# Single swaps in a minibinder against a DUF433 protein

The target was a DUF433 domain-containing protein from Bacteroidota, and the binder was a 77-residue minibinder with three helices. All structures, and all judgments of whether a swap raised, lowered or preserved binding, were computed rather than measured.

Target sequence: MDIRDFISADKDTLSGQTVFKGTRVPVESMFDHLEAGIPLNEFLEDFPTVSKEQAIAVLEWANKTLNTKTLDAYYATVA

Starting design: EIDVLGHLRRAMARGGRSEPNEDEMLLLEMWTVYAYVRVLIALSGSRRTRRELRGKKRAVERVQRALIRAIDRALAQ

Predicted starting complex, target first:
């Protein structure tokens, strides 16, 4: 799964933020809501241009990356 | 906490690009993982789990710093 399918960092939509692809909604906003204890369904109701599929895909990608040896690969890339 | 998204925006602008290059994309990926770990820490009910997650957060931050240095070196050429 390529995270580029679900988010973009485009100069035309950028005000210093990365957005869900096809939207003006910052990906950071989702993480801020969840960190504050606001459930995902409530976030999606507040920002209806973001699909449940997009939000879950980003979260699943992040979880997979965090829980695999992918961090070691990133270290090797930049070392 | 590093202003990774701000750095990414500035790096893309300095490079004259409207989309991230390979290293910039890796930095964005590591920002995403960092943000996810913040959420996991906030939702954790276990002190042991929070300690483990803070360790992972520090590891991700080290990768972010290394990528930023690599990106800055490439722009200086």
């Amino acid at each position: 799964m390529d995270i580029r399918d679900f988010i973009s960092a485009d100069k035309d939509t950028l005000s210093g933020q990365t957005v869900f692809k096809g939207t003006r909604v910052p990906v950071e906003s989702m993480f801020d809501h969840l960190e504050a204890g606001i459930p995902l369904n409530e976030f999606l109701e507040d920002f209806p241009t973001v699909s449940k599929e997009q939000a879950i895909a980003v979260l699943e990608w992040a979880n997979k990356t965090l829980n695999t040896k992918t961090l070691d690969a990133y270290y090797a890339t930049v070392a | 906490e590093i202003d990774v998204l701000g750095h990414l925006r500035r790096a893309m602008a300095r490079g004259g690009r409207s989309e991230p290059n390979e290293d910039e994309m890796l930095l964005l990926e590591m920002w995403t993982v960092y943000a996810y770990v913040r959420v996991l820490i906030a939702l954790s009910g276990s002190r042991r789990t929070r300690r483990e997650l803070r360790g992972k957060k520090r590891a991700v931050e080290r990768v972010q710093r290394a990528l930023i240095r690599a990106i800055d070196r490439a722009l200086a050429q």

Helix 2 of the binder formed most of the interface, lying against the target's hydrophobic Phe31, Trp61 and Leu66. Helix 3 met the target from Leu66 to Val78, while helix 1 and the following loop reached the target's Ala9, Lys11 and Gly16. Each mutant was compared with the parent sequence, meaning the best design up to that point.

## 1. Ser18 to Asp

The binder's Ser18 sat in a loop against the target's Lys11. With Asp there, the predicted grip neither tightened nor loosened, and the parent sequence stayed. Asp18 added a salt bridge and a backbone hydrogen bond to that lysine, while binder Ala66 lost target Val78. Competition from water may have left the new charge pair worth little.

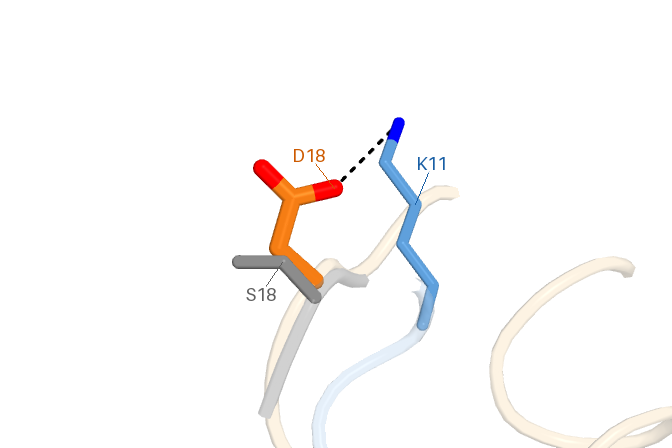
Ser18 to Asp beside the target's Lys11, with the old side chain gray, the new one orange and the target residue blue. In every panel, a dashed line is a polar contact in that particular model; the text goes by what most predictions agree on, which may be fewer bonds.

## 2. Ser18 to Thr

This mutant gave the same serine, next to the target's Lys11, an extra methyl group. The computed estimate was that binding was unchanged, so Ser18 remained. Thr18 touched the same lysine and gained no partner, suggesting that this position tolerated several small polar side chains.

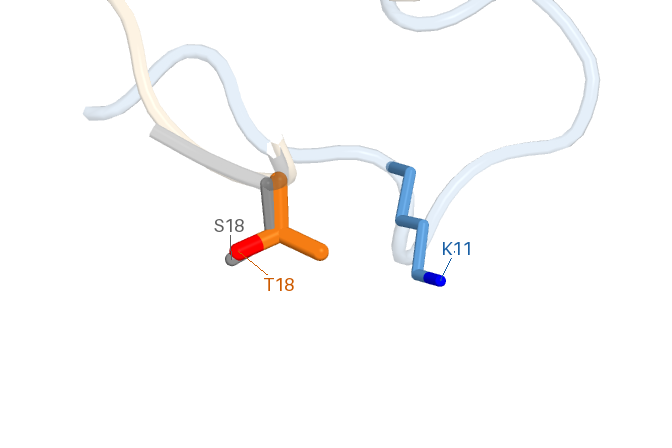
Ser18 to Thr beside the target's Lys11.

## 3. Thr32 to Ile

Thr32, in the middle of binder helix 2, touched the target's Ile3, Phe31 and Trp61. According to the prediction, Ile made the binder better at holding the target, and this mutant became the parent sequence. Ile32 kept both aromatic partners, though not Ile3. The gain probably came from replacing a hydroxyl, which is costly to bury, with hydrocarbon suited to those rings.

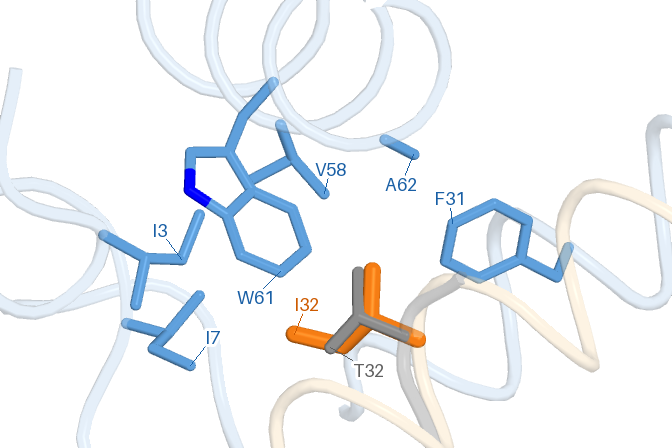
Thr32 to Ile among the target's Ile3, Ile7, Phe31 and Trp61.

## 4. Ala35 to Val

Ala35, a turn further along helix 2, rested on the target's Phe31. With Val installed, the design was modelled as an equivalent binder, and the swap was set aside. Val35 met the same ring, while binder Trp31 lost target Val27. The extra bulk apparently found nothing useful to fill.

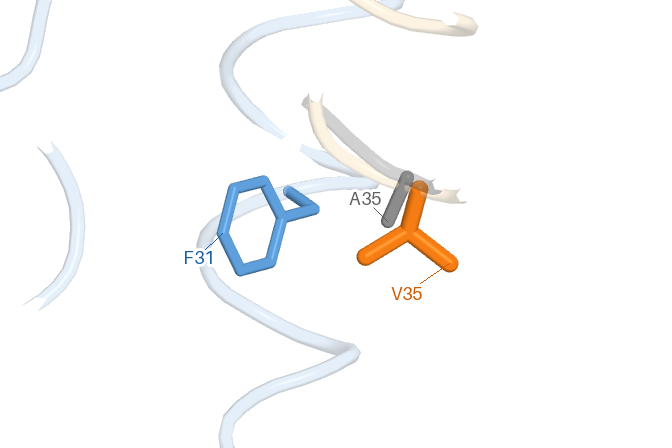
Ala35 to Val next to the target's Phe31.

## 5. Arg38 to Ala

In the parent sequence, Arg38 on helix 2 formed salt bridges with the target's Asp32 and Glu35. Swapping in Ala did not alter predicted binding, and Arg38 stayed. Ala38 lost the bridges and only grazed Glu35. Their attraction may have roughly paid for desolvating and ordering the arginine, with little left over.

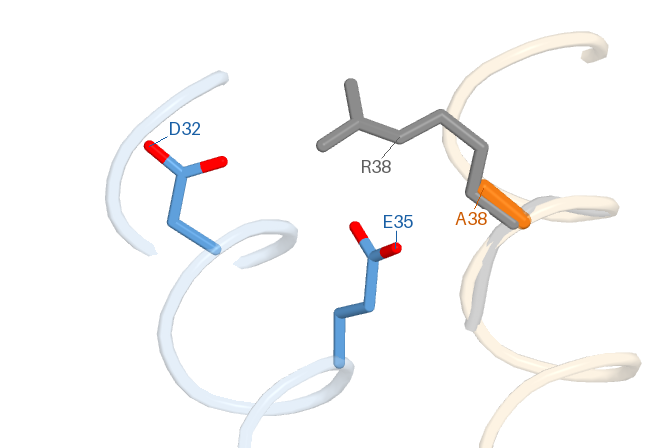
Arg38 to Ala facing the target's Asp32 and Glu35.

## 6. Val33 to Phe

Val33 on helix 2 nestled against the target's Trp61, Thr65 and Leu66. The computed binding call for Phe was a loss, so Val33 was retained. Phe33 reached target Leu71 but gave up Trp61. Binder Glu29 also lost target Ile3, and binder Val37 lost target Leu66. The ring was probably too large and disturbed the surrounding fit.

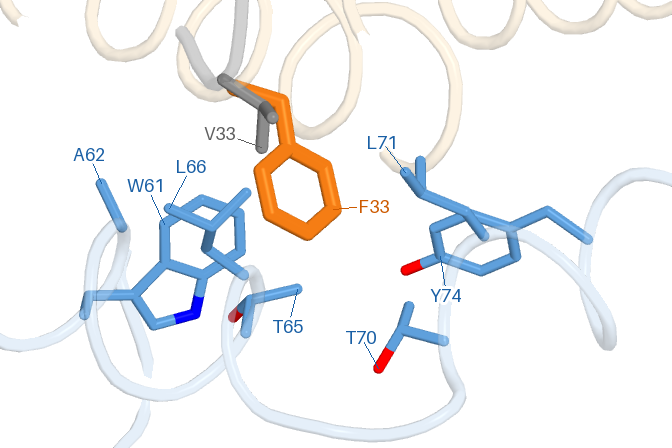
Val33 to Phe among the target's Trp61, Thr65, Leu66 and Leu71.

## 7. Ala70 to Arg

Ala70 on binder helix 3 had no consistent partner on the target. The modelled grip of the Arg mutant tightened, and the swap joined Ile32 in the parent sequence.

Arg70 lay against the target's Val78. Salt bridges appeared elsewhere, from binder Glu22 and Glu29 to target Arg4, and from binder Arg62 to target Asp72. Binder Leu26 and Ala66 lost target Tyr74 and Val78, respectively. Arg70 formed no bridge to the target itself, so its long side chain may have helped by extending the interface and shifting how the binder sat.

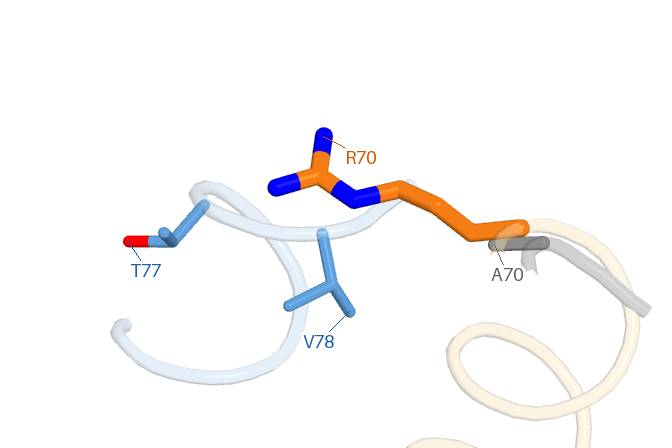
Ala70 to Arg near the target's Thr77 and Val78.

## 8. Arg9 to Ser

Arg9 on helix 1 by now only brushed the target's Ser15 and Gly16. The expectation from the model was that Ser left binding unchanged, and it was not adopted. Ser9 stayed faintly in touch with Ser15, and binder Met12 met target Asp10. The arginine had probably contributed little.

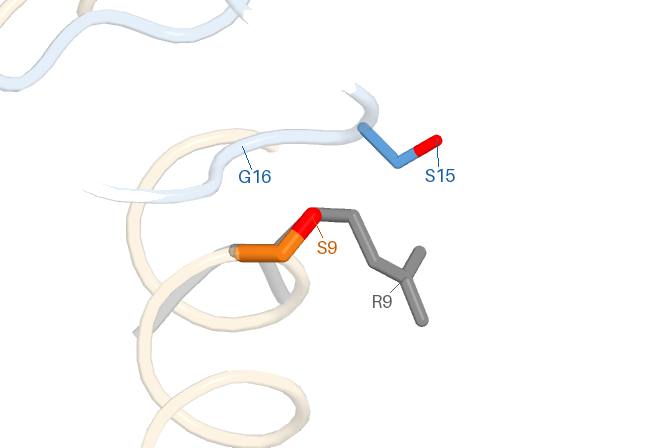
Arg9 to Ser near the target's Ser15 and Gly16.

## 9. Glu29 to Gln

Glu29 on helix 2 touched the target's Ile3 and Trp61, paired with its Arg4 and hydrogen-bonded to its Tyr74. By the prediction, Gln made the binder no better or worse at holding the target, so Glu29 stayed. Gln29 kept the packing but lost the polar links, while binder Leu26 regained target Tyr74. Either those links were worth little or the recovered contact offset them.

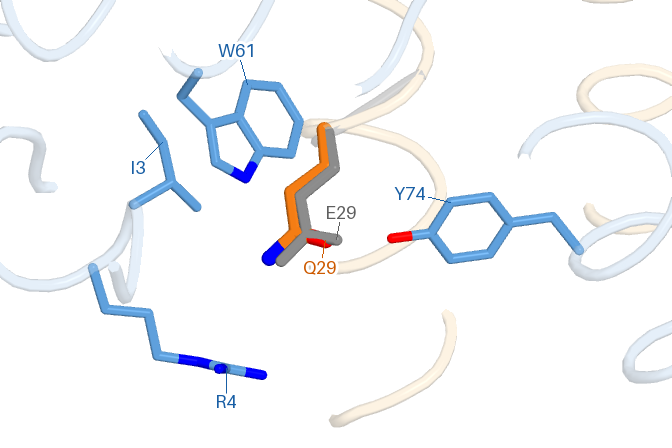
Glu29 to Gln among the target's Ile3, Arg4, Trp61 and Tyr74.

## 10. Ile32 to Val

The binder's Ile32 sat against the target's Phe31 and Trp61. With Val in place, the mutant was predicted to be an equivalent binder, and Ile32 was kept. Val32 held both rings and touched target Ile3, while binder Glu29 came near the like-charged target Asp2. Since Val is shaped like Thr, this supported the inference that hydrophobicity mattered more here than length.

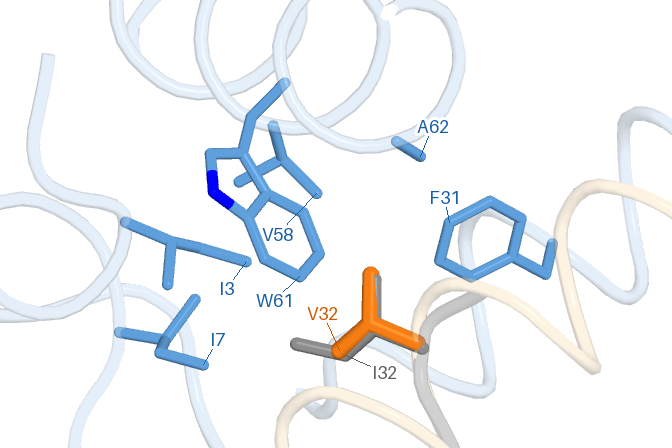
Ile32 to Val among the target's Ile3, Ile7, Phe31 and Trp61.

## 11. Tyr36 to Met

Tyr36 on helix 2 spanned the target's Phe31, Leu59, Ala62, Asn63 and Leu66, with a hydrogen bond to Asn63. Placed in the parent sequence, Met did not alter computed binding and was not carried forward. Met36 lost Leu59, Leu66 and the hydrogen bond, while binder Met12 gained target Asp10. A flexible hydrophobic chain seemed to cover enough of this patch.

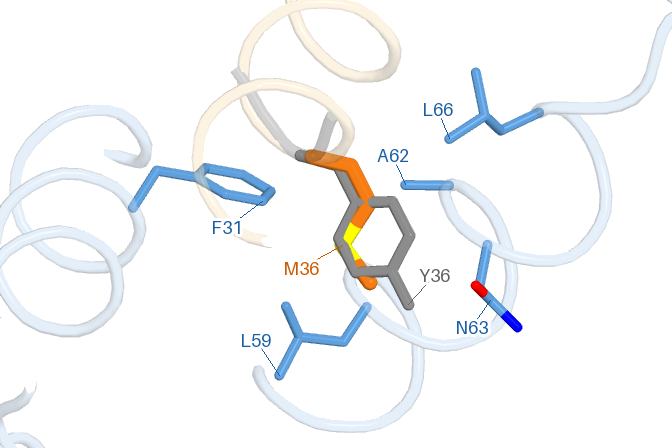
Tyr36 to Met against the target's Phe31, Leu59, Ala62, Asn63 and Leu66.

## 12. Val37 to Phe

Val37 on helix 2 leaned on the target's Leu66. The predicted effect of Phe on binding was a loss, and the parent sequence stood. Phe37 still touched Leu66, but binder Lys56 no longer did, and the salt bridges to target Arg4 disappeared. Binder Leu5, Leu26 and Trp31 gained target Glu28, Tyr74 and Phe31, respectively. Such scattered changes suggested that the ring had pushed the binder into a less favorable position.

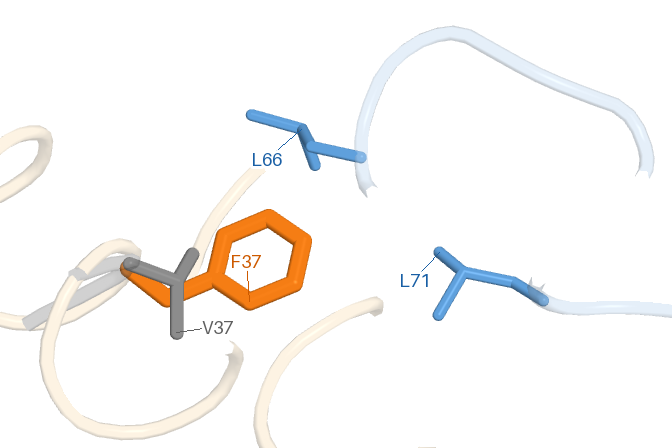
Val37 to Phe beside the target's Leu66 and Leu71.

## 13. Tyr36 to Phe

This swap removed the hydroxyl from binder Tyr36, which hydrogen-bonded to the target's Asn63. The computed verdict was unchanged binding, so Tyr36 remained. Phe36 kept all of the tyrosine's packing partners, and binder Leu5 gained target Glu28. As with Met, the hydrogen bond appeared dispensable.

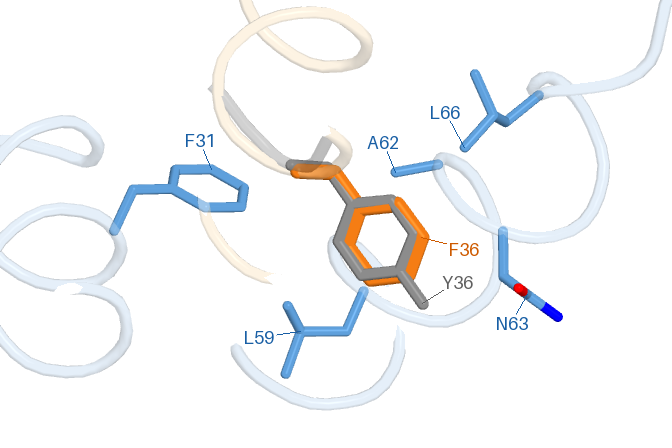
Tyr36 to Phe against the target's Phe31, Leu59, Ala62, Asn63 and Leu66.

## 14. Leu5 to His

Leu5 on helix 1 made only glancing contact with the target's Thr18 and Glu28. According to the prediction, His made the binder better at holding the target, and it entered the parent sequence.

His5 settled against the target's Gln17 and Thr18, hydrogen-bonding to both the backbone and side chain of Thr18. Target Ile7 also traded binder Leu28 for Ile32. The imidazole probably suited this polar loop because it could form directed bonds that leucine's side chain could not.

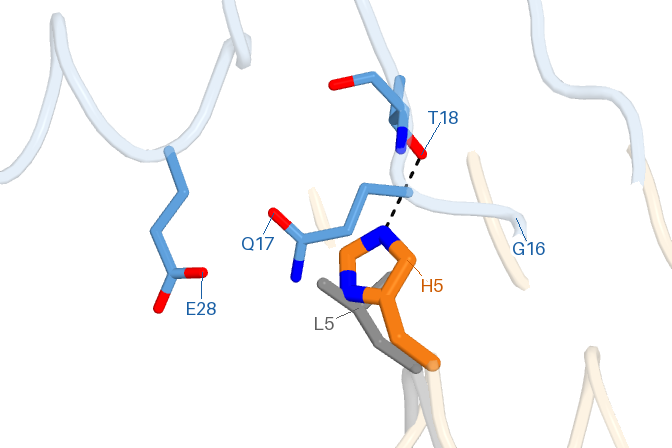
Leu5 to His near the target's Gly16, Gln17, Thr18 and Glu28.

## 15. Arg62 to Glu

Arg62 on helix 3 formed a salt bridge with the target's Asp72 and lay against its Tyr75. With the charge reversed, the design was still modelled as an equivalent binder, and Arg62 stayed. Glu62 lost the bridge and scarcely reached Tyr75, while binder Ala59 lost target Leu71. The contacts did not explain why these losses were tolerated.

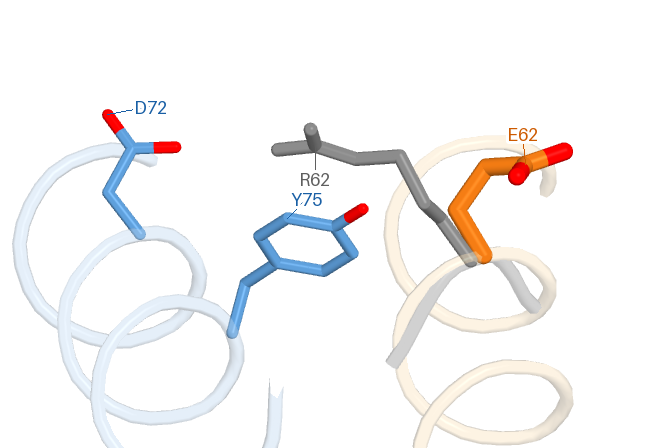
Arg62 to Glu facing the target's Asp72 and Tyr75.

## 16. Val39 to Trp

Val39 on helix 2 touched the target's Phe31, Leu34 and Glu35. Swapped into the parent sequence, Trp did not alter predicted binding and was left out. Trp39 reached target Leu59 and hydrogen-bonded to the backbone of Leu34, but both it and binder Ile32 lost Phe31. The gains and losses may have cancelled.

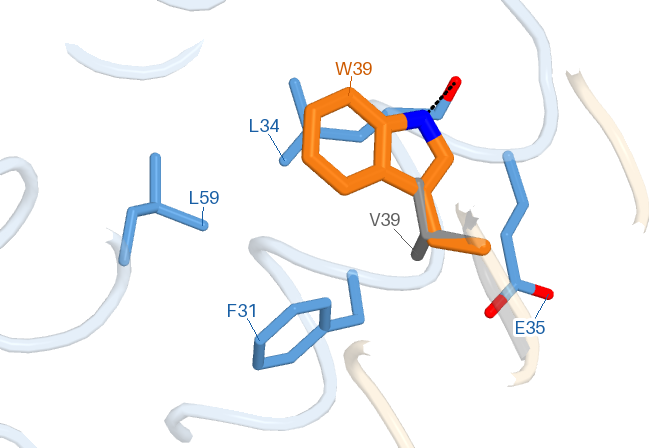
Val39 to Trp among the target's Phe31, Leu34, Glu35 and Leu59.

## The resulting design

The best design combined Thr32 to Ile, Ala70 to Arg and Leu5 to His. Its predicted binding was far better than that of the starting design, and its interface was modelled with confidence.

Final design: EIDVHGHLRRAMARGGRSEPNEDEMLLLEMWIVYAYVRVLIALSGSRRTRRELRGKKRAVERVQRALIRRIDRALAQ

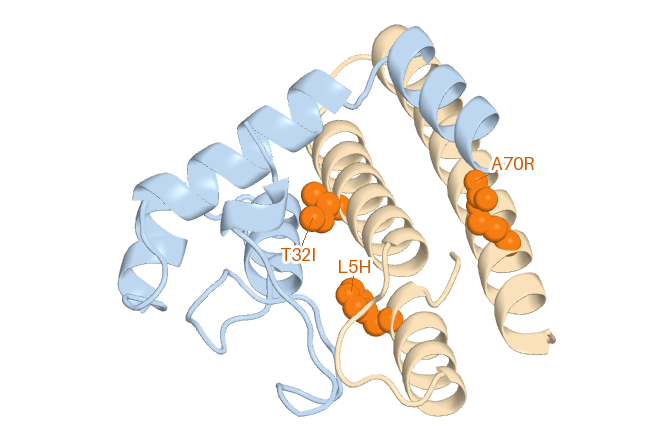
The whole final complex, with the target pale blue, the binder pale orange and the side chains that differ from the start as orange spheres.

## What the target wanted from a binder

The predictions favored a hydrophobic face on binder helix 2 against the target's Phe31, Trp61 and Leu66. Binder position 32 did better with Ile or Val than with Thr, and position 36 accepted Tyr, Phe or Met. Away from this core, they favored His at position 5, hydrogen-bonding to the target's Thr18, and Arg at position 70, reaching its Val78.

Individual salt bridges from binder positions 18, 29, 38 and 62 made little predicted difference, as did extra bulk at 35 and 39. The swaps to avoid were Phe at 33 or 37, where the predictions favored compact valines beside the target's Leu66.